Interviewer: The target is a toxin from Pseudomonadota, with this sequence: MKDGLFEYDPEKDAANRLKHGLSLEVARRIDWNHVTVIPDRRHDYQEPRYQIYGKVLDRLHVLIVTPRGGVLRIISLRKANRREVIQYG

The starting binder is a nanobody, numbered sequentially along its chain: EVQLVESGGGLVQAGGFLRLSCELRGSTFSDRSRAWFRQAPGKEREFVAGMGEITLYSEFVKGRFTISRDNAKSTVYLQMSSLKPEDTAIYFCARLSRRIIDVESDQYDYWGRGTQVTVSS

Modelled complex:
Amino acid sequence: MKDGLFEYDPEKDAANRLKHGLSLEVARRIDWNHVTVIPDRRHDYQEPRYQIYGKVLDRLHVLIVTPRGGVLRIISLRKANRREVIQYG
Amino acid sequence: EVQLVESGGGLVQAGGFLRLSCELRGSTFSDRSRAWFRQAPGKEREFVAGMGEITLYSEFVKGRFTISRDNAKSTVYLQMSSLKPEDTAIYFCARLSRRIIDVESDQYDYWGRGTQVTVSS
């Protein structure tokens, strides 16, 4: 789809599979023409992090990303919970 | 010389519609990233929506605005609906010579002069 636009750390991918049952590769299946971006304020990070809400086939997902030199580095990915679906879905 | 020209701003009642246009002059590259930012008096310039290889919308848009492009005219549009008084601001078009949009205004290399949007209650 959009080669070279996304990257992720293999260790983060393994952790995400363990924690959420999903590979970070799923980010490539997001409908990137209809996403919402929100600053992630849950922690003090050394570099900016953003929440991305977007759908894979009709299911809202939440990604944490950081921009890096013209690509998006995917840090985590999960299905949105019910409250998030009501608010952002 | 690269130049961004915004148009389409104006005065509109709450609940109304506007379409902003941003024409890029002096370049034939249509795959560059363009974004809309806005700035209300006394506030910092904030990201509204951007389009490159992906499309990002800020949280406050909530599906009310749609960004699109017409490559033949080197023009990017912001279709604004369900306008609220808090949308009142100068809307600026900006260009980034990268494939992916950034929400931080200091990453953009070219800026238009802006177009005023005023939403009355």

Where do they meet?

Designer: The binder's CDR2 runs along target residues W32 to I38, pairing backbones with W32, V35 and V37. CDR3 reaches the target's L5, Y50, V71 and L72. All the structures and binding outcomes here are computed, and none is measured.

Interviewer: Take E53A/V103T. Binder E53 makes a backbone hydrogen bond to target K2 and rests on L5, while V103 lies against target V37 and Y50. Does this design retain, exceed or fall short of the starting binding?

Designer: It falls short in the prediction, and the pose changes. A53 now meets target V37, and T103 only grazes G4 and G70. Threonine's hydroxyl may suit the nonpolar patch poorly, but either substitution could cause the shift.

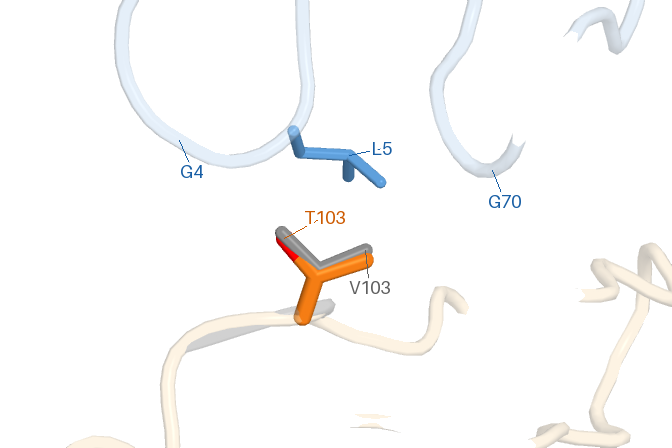
V103T near target G4, L5 and G70, with the old binder laid onto the new pose; the old side chain is gray, the new one orange and the target's residues blue. In every panel, a dashed line is a polar contact in that particular model; a bond that most other predictions lack is treated as absent in the text.

Interviewer: In E59T/I100L/V103R, binder E59 starts against target I38, I100 against L5, V71 and L72, and V103 against V37 and Y50. Does it damage binding?

Designer: It does; predicted binding suffers badly, and no reliable pose emerges. A long, charged arginine plausibly fits poorly in valine's place, though the other substitutions may contribute.

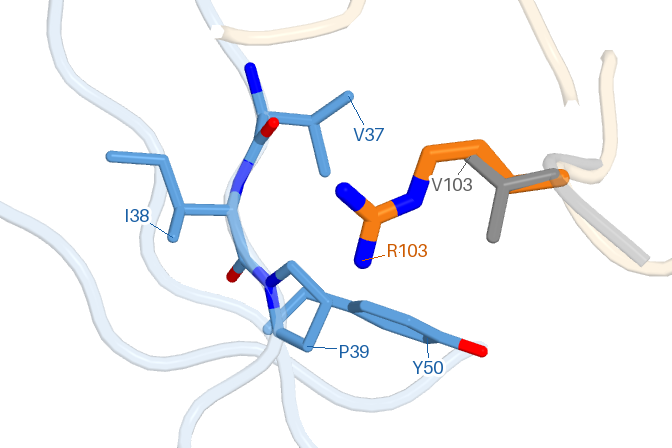
V103R near target V37, P39 and Y50, with the variant laid onto the earlier pose.

Interviewer: Is I54Y/S58F/E59D likely to hurt? Binder I54 sits on target W32, S58 brushes T36 and V37, and E59 meets I38.

Designer: Yes, it likely hurts a great deal, leaving the placement uncertain. Two new aromatic rings might crowd CDR2 where it pairs with the target.

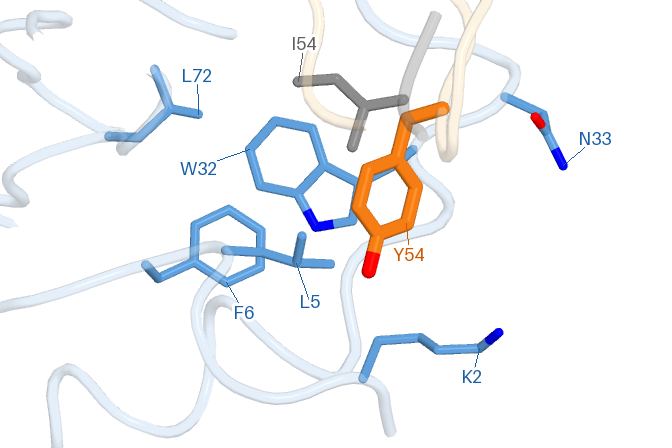
I54Y near target L5, F6 and W32.

Interviewer: What verdict would you give T55S/L56D? Binder T55 pairs backbones with target W32 and touches N33, and L56 covers V35 and V37.

Designer: Unfavourable; computed binding drops sharply, without a dependable pose. I suspect the aspartate, since burying a charge against valines is costly, but it isn't tested alone.

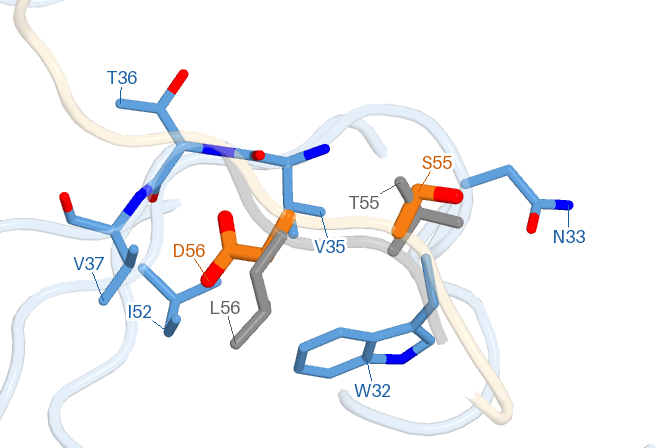
T55S/L56D near target W32, V35 and V37, with the variant laid onto the earlier pose.

Interviewer: Would I54L/Y57N/I100T compromise the hold? Binder I54 contacts target W32, Y57 pairs backbones with V35 and V37, and I100 meets L5, V71 and L72.

Designer: Yes, probably severely; the model cannot settle on a complex. Smaller, polar side chains at 57 and 100 may take away needed packing.

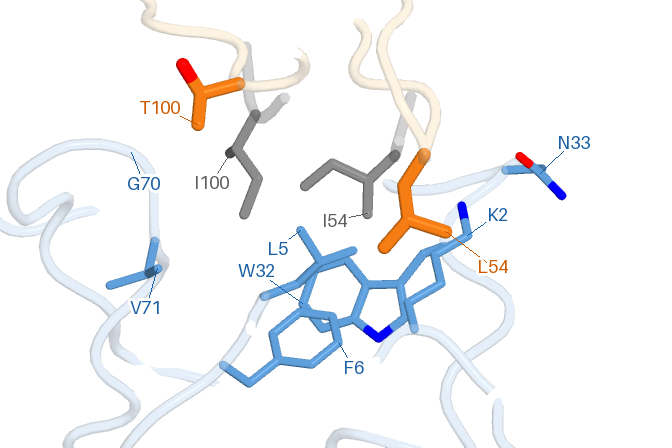
I54L/I100T near target L5, W32 and V71, with the variant laid onto the earlier pose.

Interviewer: How does I54L/R99E/D102E compare with the start? Binder I54 lies on target W32, R99 leans on L5, and D102 skims P67.

Designer: It falls far short in the prediction, with no trustworthy pose. Reversing the charge at 99 could repel the target's nearby D3, although I54L is also a suspect.

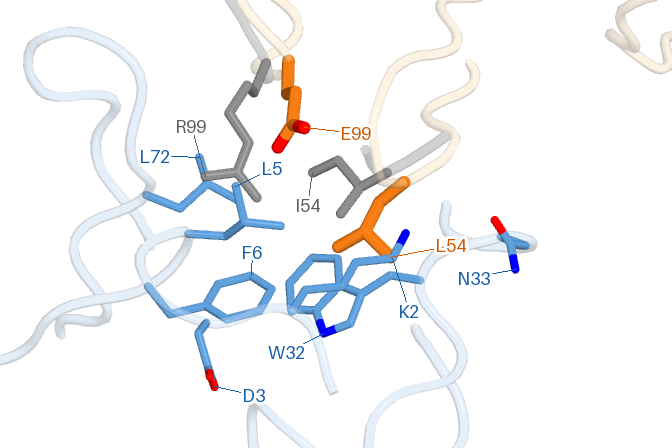
I54L/R99E near target D3, L5 and W32, with the variant laid onto the earlier pose.

Interviewer: Does E53G/R98T damage binding? Binder E53 contacts target K2 and L5, and R98 hardly reaches G70.

Designer: It does; modelled binding suffers greatly, and the pose is unresolved. Glycine might loosen CDR2, but those modest contacts don't explain so large a loss.

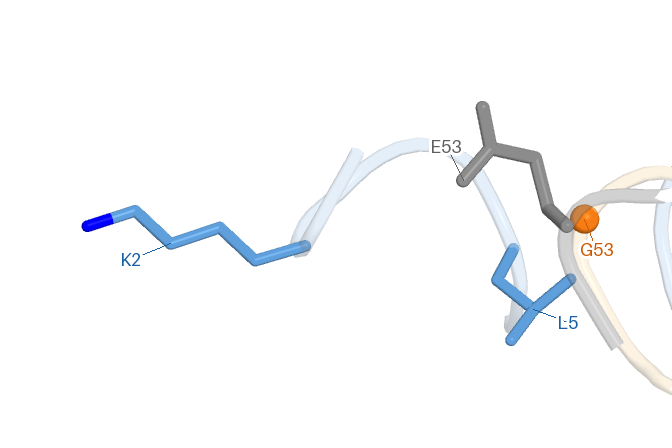
E53G near target K2 and L5.

Interviewer: Is I54P/R98I/R99K likely to hurt? These binder positions start against target W32, lightly against G70, and against L5, respectively.

Designer: Yes, it likely hurts badly, and no convincing complex forms. Proline restricts the backbone and could distort the neighbouring pairing with W32, though its effect isn't isolated.

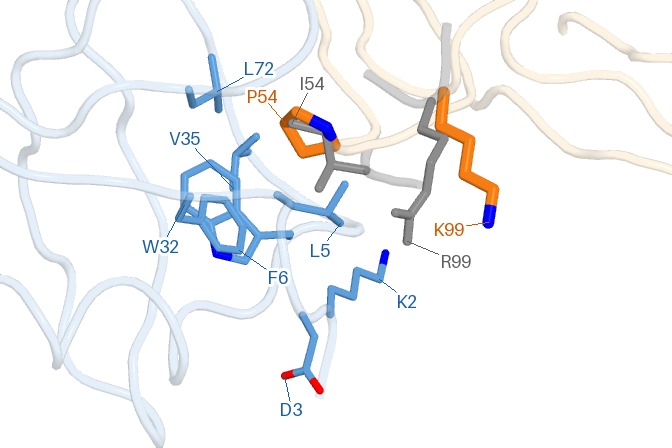
I54P/R99K near target D3, L5 and W32, with the variant laid onto the earlier pose.

Interviewer: And your verdict on L56M/L96I/R98F? Binder L56 covers target V35 and V37, L96 has no lasting target contact, and R98 grazes G70.

Designer: Favourable; predicted binding rises greatly, and this becomes the best design so far. M56 keeps both valines, I96 still has no lasting contact, and F98 settles onto target G69 and G70. Glycines leave backbone exposed for a nonpolar side chain to cover, and flexible methionine may fit the valines better. I can't divide the credit.

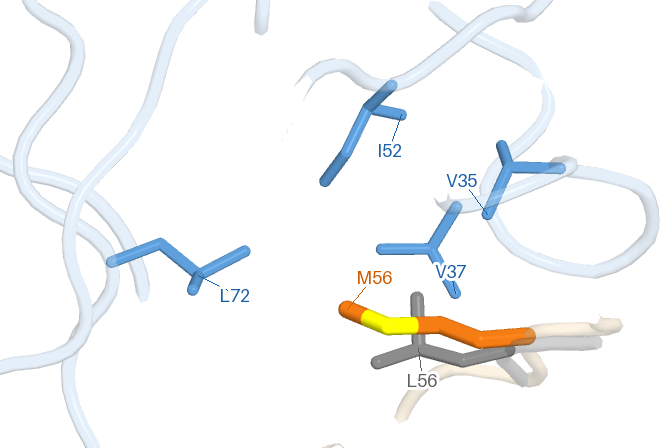
L56M near target V35, V37 and L72.

Interviewer: On that design, would E53R/F98Y/S105P compromise the hold? Binder E53 contacts target K2 and L5, F98 covers G69 and G70, and S105 makes no consistent contact.

Designer: Yes, likely weakening it. R53 keeps L5 but loses K2, Y98 only brushes the glycines, and P105 adds no contact. Binder R99 also lets go of target D3 and L5, and E104 loses a salt bridge with target R41, both D3 and R41 being contacts gained since the start. CDR3 seems to sit less snugly.

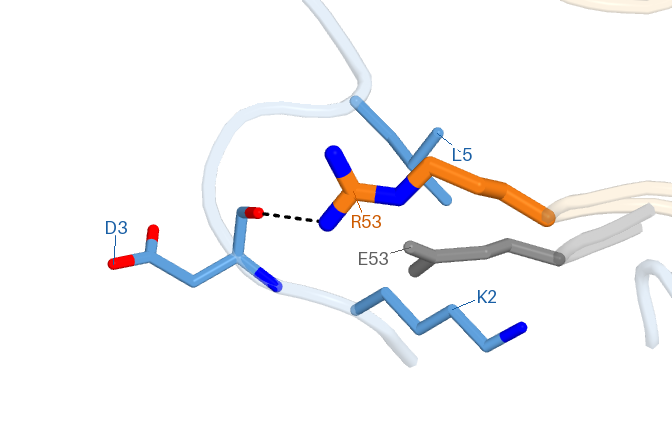
E53R near target K2, D3 and L5.

Interviewer: Does I101P/E104D retain, exceed or fall short of the best design so far? Binder I101 has no stable target contact, and E104 makes that salt bridge.

Designer: It exceeds it in the prediction, so both substitutions carry forward. D104 gives up the bridge and just skims target Y50, while binder D102 now presses against Y50. P101 makes no steady contact but may stiffen the loop in a useful shape. The bridge appears dispensable.

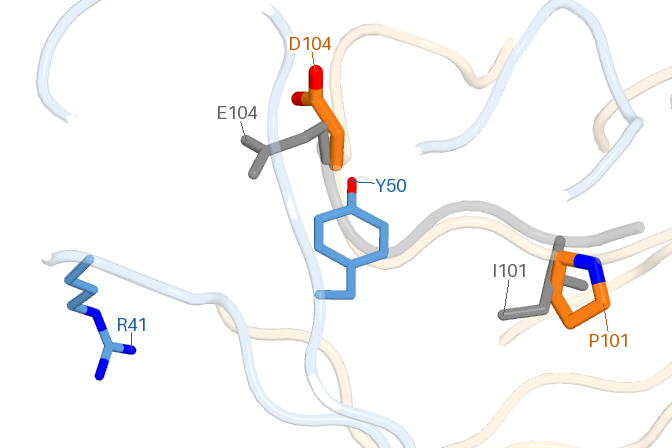
E104D/I101P with target R41 and Y50.

Interviewer: Does Y57R/R99L damage binding? Binder Y57 pairs backbones with target V35 and V37, and R99 rests on L5 and hydrogen bonds to D3's backbone.

Designer: It does; predicted binding suffers. R57 preserves the pairing and L99 keeps L5, but leucine's side chain cannot bond to D3. Binder M56 also loses target V35, and D102 loses its packing on Y50. Backbone pairing alone seems insufficient to keep the surrounding fit.

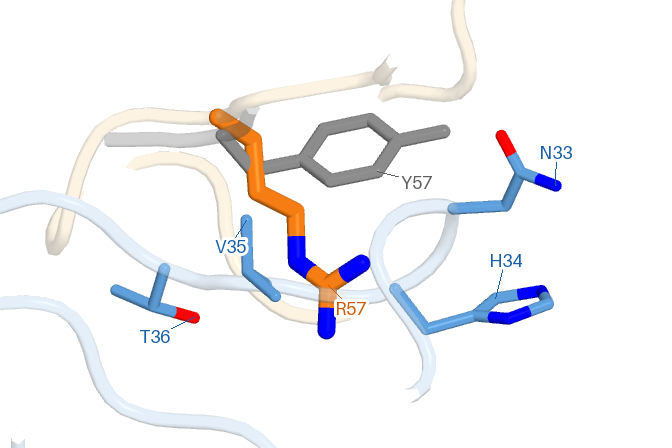
Y57R near target H34, V35 and T36.

Interviewer: Is E53H/T55A likely to hurt? Binder E53 contacts target K2 and L5, and T55 pairs with W32 and touches N33.

Designer: No, the interaction probably stays about the same, and the best design so far stands. H53 keeps only L5, and A55 keeps threonine's contacts, presumably because the pairing uses backbone atoms. Binder M56 gains target L72, while R99 loses D3 and I100 loses G70 and V71. So the D3 bond looks expendable here.

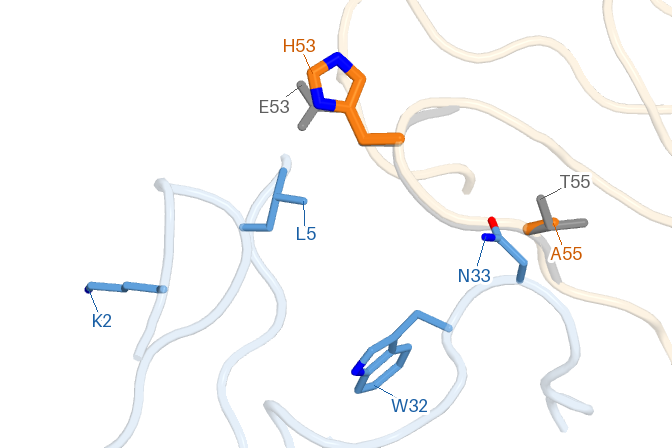
T55A/E53H near target K2, L5, W32 and N33.

Interviewer: What verdict for T55Y/D102Y? Binder T55 has those W32 and N33 contacts, and D102 both touches and hydrogen bonds to target Y50.

Designer: Favourable; computed binding goes up, and both are kept. Y55 holds the same contacts. Y102 lies on target P67 and hydrogen bonds to the backbone of G69 and G70. Binder V103 and D104 now hydrogen bond to Y50, and M56 reaches L72, though I100 leaves V71. The gain may come from this reseating of CDR3, but Y55 could contribute.

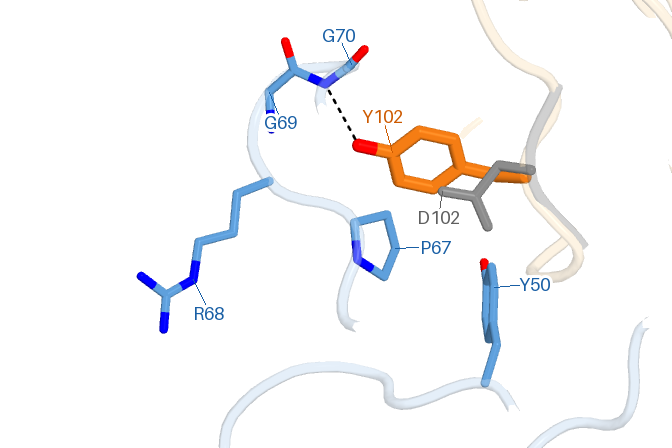
D102Y near target Y50, P67, G69 and G70.

Interviewer: Would F98L/Y102L compromise the hold? Binder F98 covers target G69 and G70, and Y102 bonds to both while resting on P67.

Designer: Unlikely; the modelled hold stays about level, so the best design so far is unchanged. L98 still meets G70, and L102 keeps P67 without the hydrogen bonds. Nonpolar coverage may matter more here than rings or the hydroxyl.

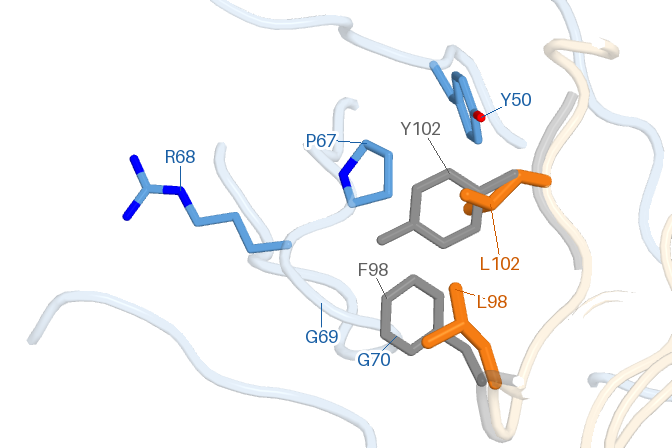
Y102L/F98L near target P67, G69 and G70.

Interviewer: How does Y55M/Y102F/D104G compare? Binder Y55 contacts target W32 and N33, Y102 holds P67, G69 and G70, and D104 touches P48 and hydrogen bonds to Y50.

Designer: It falls far short in the prediction. M55 keeps its contacts, and F102 lies on P67 and G70 without hydrogen bonding. G104 scarcely reaches Y50. Binder V103 loses its bond to Y50 and F98 leaves G69, although I100 regains V71. Since leucine at 102 is tolerated without those bonds, I suspect glycine most: it removes an anchor and may loosen the loop.

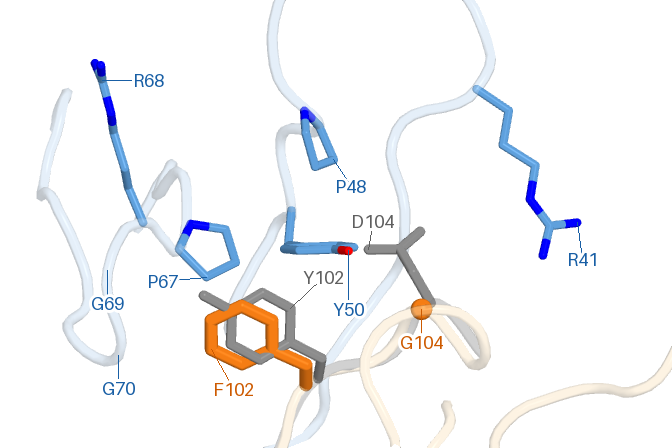
Y102F/D104G near target P48, Y50, P67 and G70.

Interviewer: Which design is best overall?

Designer: The one carrying T55Y/L56M/L96I/R98F/I101P/D102Y/E104D, with a confident modelled interface and far better predicted binding than the start: EVQLVESGGGLVQAGGFLRLSCELRGSTFSDRSRAWFRQAPGKEREFVAGMGEIYMYSEFVKGRFTISRDNAKSTVYLQMSSLKPEDTAIYFCARISFRIPYVDSDQYDYWGRGTQVTVSS

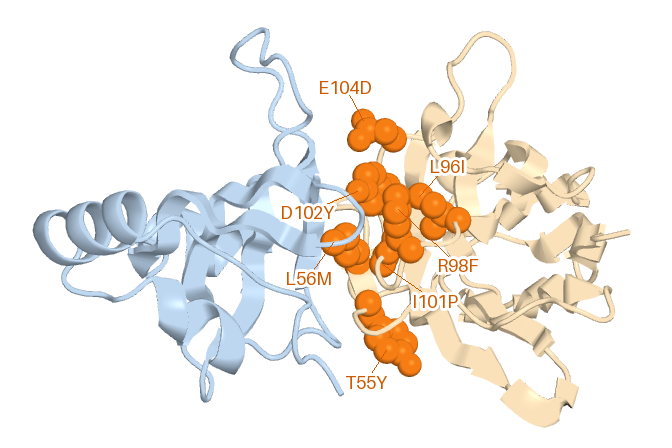
The whole final complex, with the target pale blue, the binder pale orange and the side chains that differ from the start as orange spheres.

Interviewer: So what does this target want from a binder?

Designer: The predictions favour a CDR2 that pairs backbones with target W32, V35 and V37 through positions 55 and 57. Position 55 accepts small or large side chains. Around that pairing they favour I54 on target W32, a nonpolar residue such as M56 over V35, V37 and L72, and tyrosine at 57. Binder F47 adds packing on target V37, while E59 and K62 hydrogen bond to target Y88.

In CDR3, they favour phenylalanine or leucine at 98 and tyrosine or leucine at 102, covering the target's P67 to G70 turn. R99 and I100 hold target L5, V103 fills the patch by V37, P39 and Y50, and D104 hydrogen bonds to Y50, with P101 possibly steadying the loop.

They disfavour designs with charged or polar replacements at 56, 100 or 103, replacements of I54 or R99, or glycine at 53 or 104. Each of those comes bundled with other substitutions, so the individual blame remains an inference.